# An antibody Fv against a phage head closure protein

A proline, the only one in the target sequence, sat in a loop at the heart of the binding site, just after a tyrosine and an arginine. The target was a phage head closure protein from Bacteroidaceae, possibly a single domain of it, and the binder was an antibody Fv. All structures and effects on binding described here came from a prediction model, not from the bench.

Target: MQAGLLRDWVEIQQETVERDQLGGETRKWETILRTRARIQDKSGDLKEENREAVFTAIKNVSIRYRPGITRNMRLAWGGENYRILSIDRNRKNMSWDIKCELINE

Starting Fv: VH: QVQLVQSGAEVKKPGSSVKVSCKASGGTLGNYPLSWVRQAPGQGLEWMGGIISSLGRTNYAQKFQGRVTITADESTSTAYMELSSLRSEDTAVYYCARQDDGDDDDDDDDFEWKVIWGQGTTVTVSS VL: QSALTQPASVSASPGQSITISCTGTSSDGEEFDVISWYQQHPGKAPKLLIFDDDDRPSGVSHRFSGSKSGNTASLTISGLQAEDEADYYCSSYLLILYQVFGTGTKVTVL

Backbone model:
Amino acid sequence: MQAGLLRDWVEIQQETVERDQLGGETRKWETILRTRARIQDKSGDLKEENREAVFTAIKNVSIRYRPGITRNMRLAWGGENYRILSIDRNRKNMSWDIKCELINE
Amino acid sequence: QVQLVQSGAEVKKPGSSVKVSCKASGGTLGNYPLSWVRQAPGQGLEWMGGIISSLGRTNYAQKFQGRVTITADESTSTAYMELSSLRSEDTAVYYCARQDDGDDDDDDDDFEWKVIWGQGTTVTVSS
Amino acid sequence: QSALTQPASVSASPGQSITISCTGTSSDGEEFDVISWYQQHPGKAPKLLIFDDDDRPSGVSHRFSGSKSGNTASLTISGLQAEDEADYYCSSYLLILYQVFGTGTKVTVL
Repeated sequence: MQAGLLRDWVEIQQETVERDQLGGETRKWETILRTRARIQDKSGDLKEENREAVFTAIKNVSIRYRPGITRNMRLAWGGENYRILSIDRNRKNMSWDIKCELINE
Repeated sequence: QVQLVQSGAEVKKPGSSVKVSCKASGGTLGNYPLSWVRQAPGQGLEWMGGIISSLGRTNYAQKFQGRVTITADESTSTAYMELSSLRSEDTAVYYCARQDDGDDDDDDDDFEWKVIWGQGTTVTVSS
Repeated sequence: QSALTQPASVSASPGQSITISCTGTSSDGEEFDVISWYQQHPGKAPKLLIFDDDDRPSGVSHRFSGSKSGNTASLTISGLQAEDEADYYCSSYLLILYQVFGTGTKVTVL
């Protein structure tokens, strides 16, 4: 992967579960990695009625390979949070290719 | 090329503390995980903990929680590991090891993930 | 905490092939996803041989190969040479800042 294509910064986050003395659970997302990324709106030959909404909600994200990134993590970028749909190793580029979708809260 | 240069050997008494340094020469600590790994004489490698200095994030192996503190100084590109309440079984060689992705120039075709190791620091704990 | 178990020792004659196993044990159902292998000669820091289960860094001999099936990873050294006499460790990152090493295997060249 060309370094010049990694123009954005993303945060990879992991959910942390804390339990209090009364058995209550607090869940929060913590940034565990901040890395450069190539971010692209999903593109392709989409002929669905909501094609434009799909492009704004789906991102294809490439980051440099590092071990320890799993599907139960999420991406933060541009003030928004994204659920990971898939993580695929790109051996040619030594990268992770991540498909993710905007989380509407 | 980045090299990890560690502080010299130390002899300590039980109950004391040791602080080992690990300097990234020719580079920075940055966003790359840096780990501390020890090896007692004749024994295997044991992960103690790690840091991502740009995030201020640390994590420790449960065995060392409460006795180990890992810090970093970005201005000197140096990480530190301090182990307190030393015992004889803490006698070991202590290594730092940092992930690297080969991003030292703009040649993306040679991008490669690797791990850089320091030379090791011998800590001897004896009465 | 998960553990990676290796045989304590393996020996073979020059020119033979050996395989070192690395078996994961999960205490809470976690899977070992990505395995690395390290070579360590006496008095030296470990050296990365294999990452991402079967990728070989540049400069590492093609005599070293990695594989993984289920909870077992394997390092194969073909055409065993005297300089291959060393300790070998598998390793996995369970989290970005959480690493586990295998128990280690001493390879003796007869």

Numbering runs sequentially along each chain, without an antibody scheme. Binder residues are marked VH or VL, and all others belong to the target. Each mutant was made from and compared with the template, the best design up to that point.

## CDR-L3 and CDR-H3 around the Arg64–Ile69 stretch

The first mutation, VL Leu95Gly, removed a CDR-L3 side chain that only grazed Gln14 and Gly68. It was expected to enhance affinity, and the mutant became the template. The glycine made faint contact with Pro67 and Gly68, which explained little. Possibly it helped the loop settle against the target.

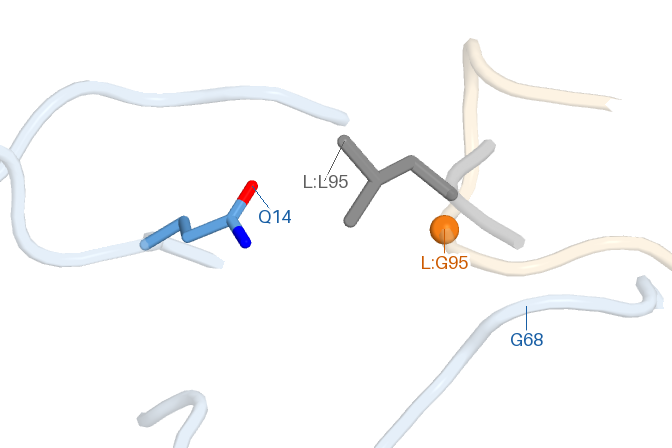
VL Leu95Gly near Gln14 and Gly68, with the old side chain in gray, the new residue in orange and target residues in blue. Each close-up shows one of several predicted models, with close polar atoms joined by dashes; some don't hold up in repeat predictions, and the text doesn't count them.

Next came VH Asp110Asn, VH Phe111Ile and VL Ile96Met. VH Asp110 had no regular partner, while VH Phe111 lay against Arg64, Tyr65 and Met94. VL Ile96 contacted Ile32, Leu33, Gly68, Ile69 and Met73, and shared a main-chain hydrogen bond with Gly68. The combination was expected to reduce affinity sharply. The model could not place this Fv reliably, so no new contacts could be read. Disturbing two well-packed side chains at once may have been the cause.

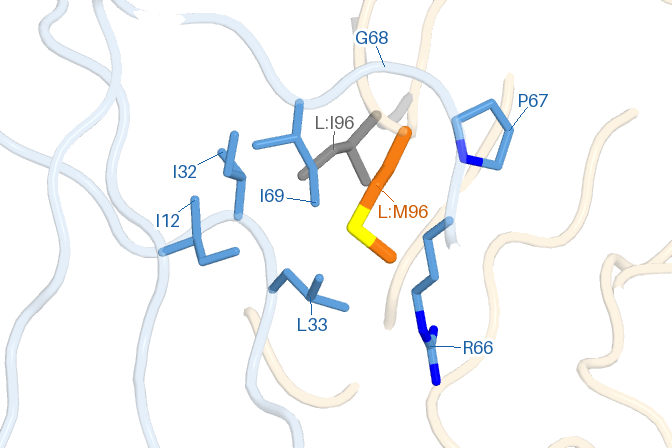
VL Ile96Met, overlaid on the template's pose, near Ile32, Leu33, Gly68 and Ile69.

VH Asp101Phe replaced a residue salt-bridged to Arg66, and VH Asp107Ser one with no lasting contact. Here too a large reduction in affinity was expected. The phenylalanine rested on Arg66 and Pro67, the serine found no partner, and the Fv shifted, costing VH Asn31 its hydrogen bonds to Arg34 and Arg66. Losing the charge opposite Arg66 was the likelier cause, although VH Asp103 picked up a salt bridge there.

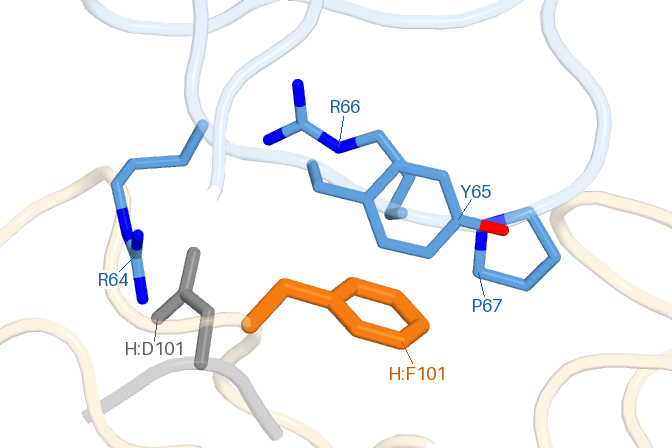
VH Asp101Phe beside Arg64, Tyr65, Arg66 and Pro67.

The following mutant paired VH Asp106Pro, at a position with no stable contact, with VH Phe111Tyr, at the ring lying on Arg64, Tyr65 and Met94. Together they were expected to enhance affinity, and both entered the template. The proline packed against Arg36. The tyrosine stayed on Arg64 and Met94 and hydrogen-bonded to the backbone of Tyr65 and Met94. A hydroxyl fastening the ring and a proline stiffening the loop could each have helped.

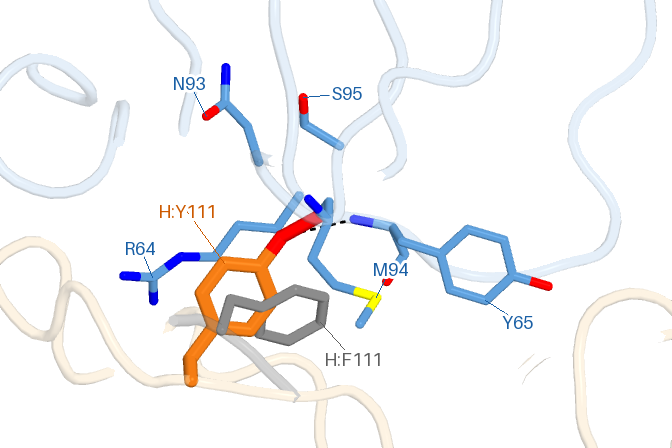
VH Phe111Tyr among Arg64, Tyr65 and Met94.

VL Tyr93Ile exchanged the ring that sat against Pro67 for a branched aliphatic group. The expected effect was reduced affinity. Isoleucine still reached Pro67, but elsewhere VH Arg57 lost its packing on Glu30 and its hydrogen bond to Thr31. A flat aromatic face often suits a proline ring, and it may have held the Fv in better register.

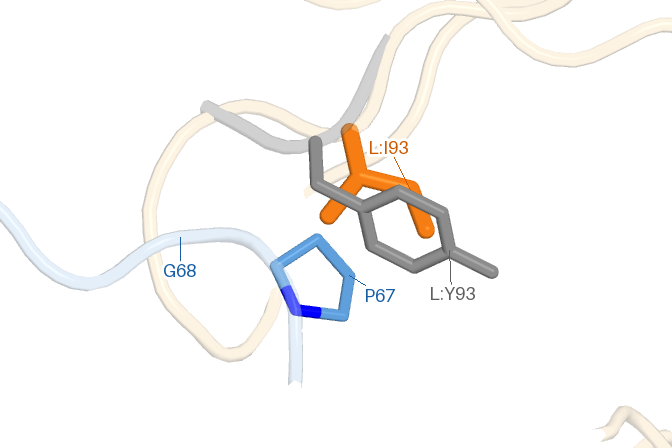
VL Tyr93Ile next to Pro67 and Gly68.

## VH position 111, between Arg64 and Met94

VH Pro106Asp reverted the residue touching Arg36, while VH Tyr111Asp put an acid in place of the hydrogen-bonded ring. This pair was expected to reduce affinity. VH Asp106 again made no persistent contact, and VH Asp111 formed a salt bridge with Arg64 but left Met94. Apparently the new charge pair did not repay what the two mutations removed.

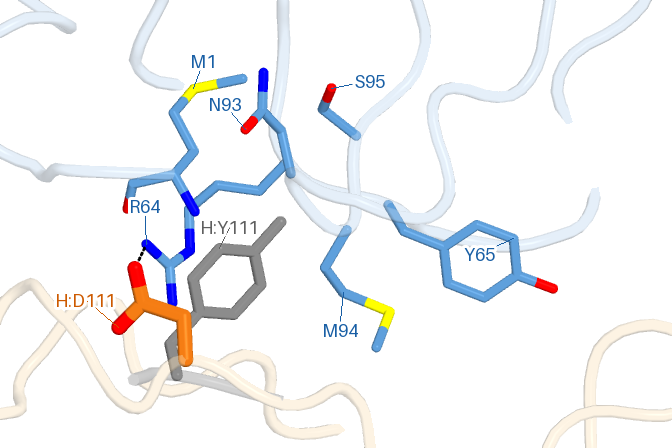
VH Tyr111Asp near Arg64, Tyr65 and Met94.

VH Tyr111Asp was then made alone, taking the ring off Arg64 and Met94 but keeping the proline. Affinity was again expected to fall. The aspartate scarcely reached Arg64, and VH Asp103 lost its contacts with Thr35 and a hydrogen bond to Arg36. Replacing the tyrosine was thus enough to do harm, even with a charge complementary to the nearby arginine.

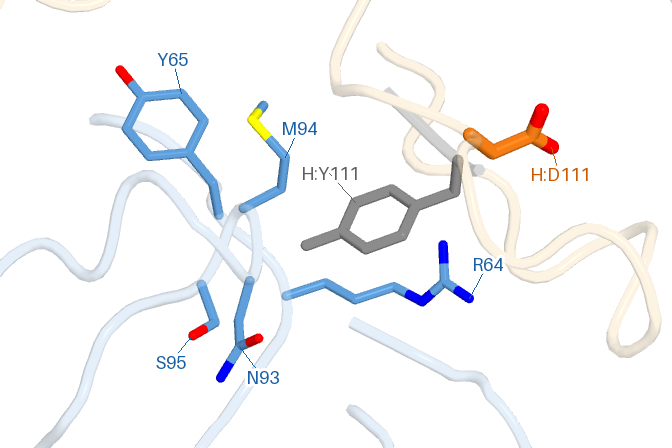
VH Tyr111Asp as a single mutation, with Arg64, Tyr65 and Met94.

VH Tyr111Ser kept a hydroxyl at the same site without the ring. It too was expected to reduce affinity. Serine only brushed Arg64 and Met94, and the hydrogen bonds to the target backbone disappeared, presumably because its hydroxyl could not reach far enough.

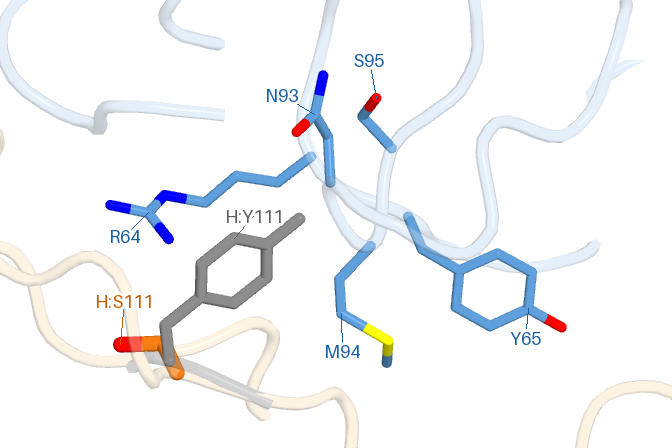
VH Tyr111Ser facing Arg64, Tyr65 and Met94.

VH Tyr111Leu, at the same ring, came with VH Leu55Val, which shortened a CDR-H2 residue lying along Thr31, Ile32 and Leu33. Reduced affinity was the expectation. The valine contacted Ile32 and Arg34, while the leucine packed on Met1, Ala3 and Arg64, without Met94 or the backbone hydrogen bonds. Either mutation could have been responsible, but the series suggested that this site preferred a long aromatic side chain with a polar tip.

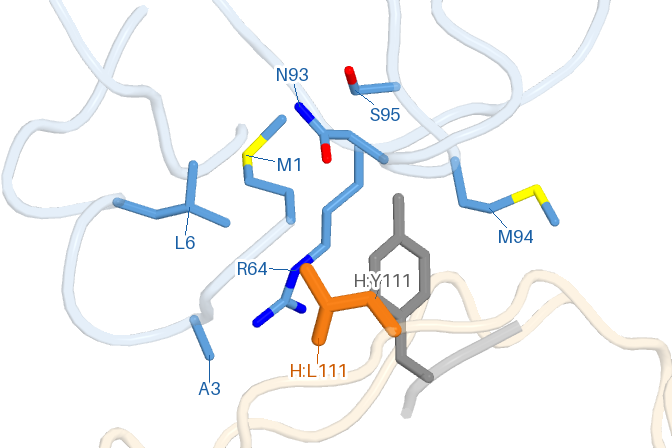
VH Tyr111Leu with Met1, Ala3, Arg64 and Met94.

## The acidic residues of CDR-H3 and CDR-L2

VH Asp101Ser, VH Asp109Asn and VL Phe51Tyr altered, respectively, the salt bridge to Arg66, a contact with Ala3, and a framework ring lying on Tyr65 and Met94. The three were expected to reduce affinity. The serine hydrogen-bonded to Arg66, the asparagine skimmed Ala3 and Gly4, and the tyrosine lost steady contact as the Fv moved. As with phenylalanine earlier, a neutral residue may have served Arg66 less well, though the lost framework packing could have mattered as much.

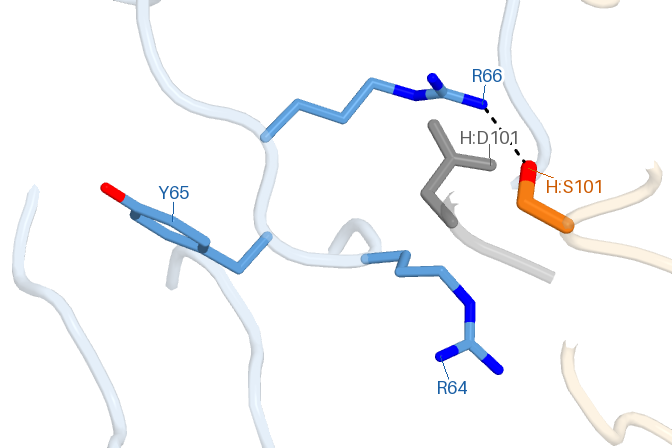
VH Asp101Ser beside Arg64, Tyr65 and Arg66.

VL Phe51Tyr appeared again, now with VH Asp103Glu and VL Asp55Thr. VH Asp103 had hydrogen-bonded to Thr35 and Arg36, and VL Asp55 had formed salt bridges with Arg89 and Arg91. This set was also expected to lower affinity. In an altered pose, the glutamate merely packed on Arg36, the tyrosine just reached Arg64, and the threonine had no partner. Polar anchors were lost on both chains, so no one mutation could be blamed.

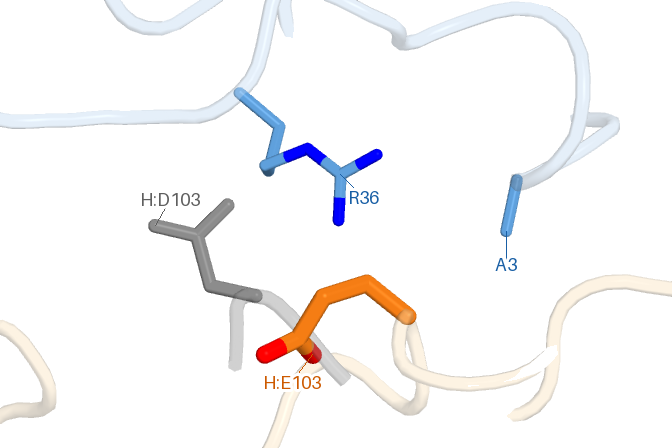
VH Asp103Glu near Ala3 and Arg36, with the template overlaid on the mutant's pose.

VH Asp103Pro changed the same hydrogen-bonding residue, and VL Asp52Ser an acid that packed on Tyr65 and Arg89 and paired with Arg89 and Arg91. A reduction in affinity was expected. The Fv was displaced, the proline held no contact, and the serine lay on Met94. Proline has neither a carboxylate nor a backbone NH, and serine cannot balance an arginine's charge, so both probably contributed.

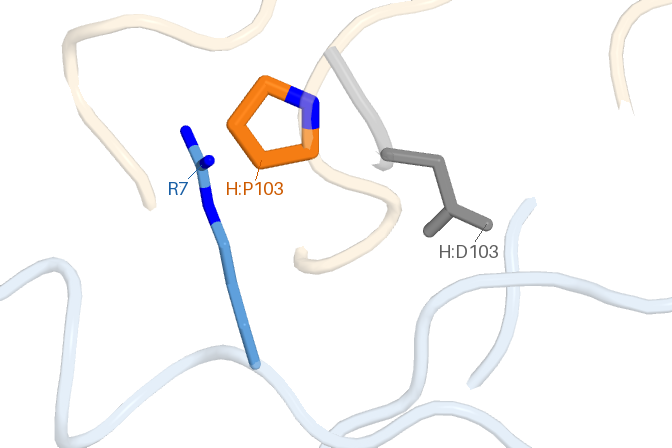
VH Asp103Pro near Arg7, with the template overlaid on the mutant's pose.

VL Asp52Asn neutralized that same partner of Arg89 and Arg91. It was combined with VH Asp107Arg, at a residue loosely touching Ala3, Gly4 and Arg64, and VL Tyr93Val, at the ring on Pro67. The mutant was expected to reduce affinity. The asparagine moved to Met94, the new arginine engaged nothing, and the valine nearly lost Pro67. A less acidic Fv plausibly suited this basic surface less well. As in the preceding three mutants, the pose changed, and VH Asn31 and VH Arg57 lost their hydrogen bonds to the Thr31–Arg34 strand.

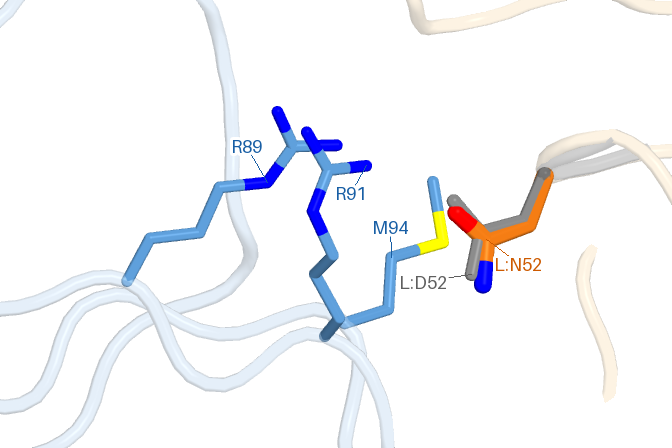
VL Asp52Asn with Arg89, Arg91 and Met94, the template overlaid on the mutant's pose.

## CDR-L1, CDR-H2 and CDR-L3 at the edges of the site

VH Ile52Val, VL Phe32Tyr and VL Val34Tyr all changed lightly engaged positions. VH Ile52 grazed Ile32, VL Phe32 had no consistent contact, and VL Val34 fell just within reach of Tyr65 and Pro67. The mutant was expected to enhance affinity and became the template. VL Tyr34 packed against Pro67, Gly68, Ile69 and Trp96, and hydrogen-bonded to the Ile69 backbone. The other two positions remained as little involved as before, making VL Tyr34 the probable source of the gain, although it was never tested alone.

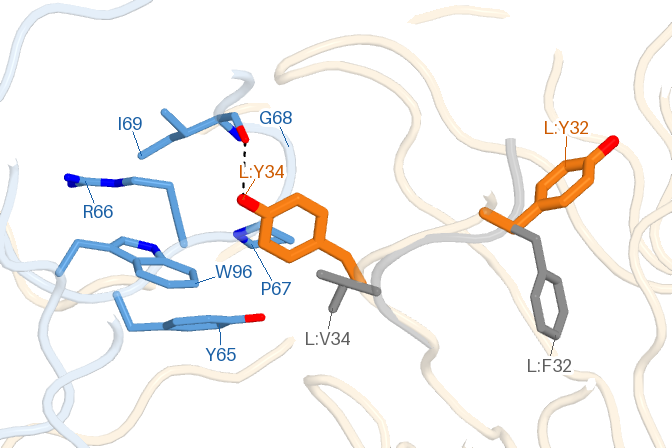
VL Val34Tyr and VL Phe32Tyr, shown with Pro67, Gly68, Ile69 and Trp96.

VH Val52Ile and VL Gly95Leu restored two starting residues, where the valine had lightly touched Ile32 and the glycine Gly68 and Met73. The reversions were expected to reduce affinity. Both larger side chains remained marginal, while VL Ile96 lost its packing on Ile12 and CDR-H3 lost contacts with Ala3 and Arg64. This agreed with the first mutant, and suggested that leucine at VL 95 hindered the fit of neighboring residues.

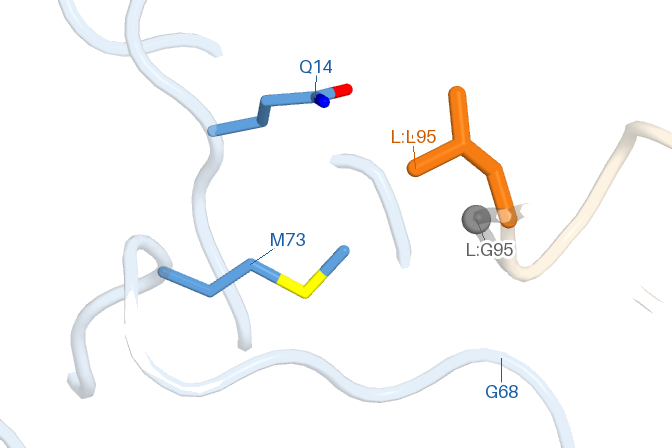
VL Gly95Leu near Gln14, Gly68 and Met73.

## The complete interface

The best design carried VH Ile52Val, Asp106Pro and Phe111Tyr, with VL Phe32Tyr, Val34Tyr and Leu95Gly. It was expected to enhance affinity greatly over the starting Fv, and its interface was modelled with confidence.

Final Fv: VH: QVQLVQSGAEVKKPGSSVKVSCKASGGTLGNYPLSWVRQAPGQGLEWMGGIVSSLGRTNYAQKFQGRVTITADESTSTAYMELSSLRSEDTAVYYCARQDDGDDDPDDDDYEWKVIWGQGTTVTVSS VL: QSALTQPASVSASPGQSITISCTGTSSDGEEYDYISWYQQHPGKAPKLLIFDDDDRPSGVSHRFSGSKSGNTASLTISGLQAEDEADYYCSSYLGILYQVFGTGTKVTVL

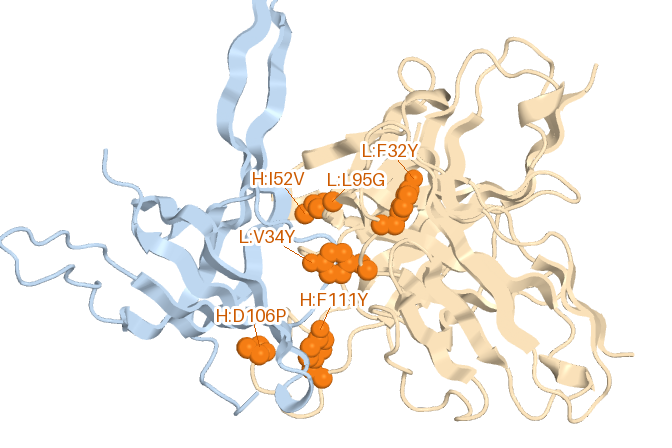
The final complex, with the target in pale blue, the Fv in pale orange and side chains that differ from the start as orange spheres.

The predictions favored aromatic residues around the proline loop: tyrosine at VH 111 against Arg64 and Met94, at VL 93 on Pro67, and at VL 34 reaching Ile69 and Trp96. The tyrosines at VH 111 and VL 34 also hydrogen-bonded to the target backbone. VH Trp113 and VL Phe51 covered Tyr65, while VL Ile96 and VH Leu55 supplied aliphatic packing on Ile32 and Leu33. Glycine was preferred to leucine at VL 95, and proline at VH 106 fitted against Arg36.

Around this core, the favored designs kept aspartates facing arginines: VH 101 and VH 103 at Arg66, with the latter also holding Thr35 and Arg36, and VL 52, 54 and 55 at Arg89 and Arg91. VH Asn31 and VH Arg57 secured the Glu30–Arg34 strand. The predictions argued against non-aromatic residues at VH 111 or VL 93 and, less firmly because those mutations always came in combination, against removing the acids that paired with the arginines.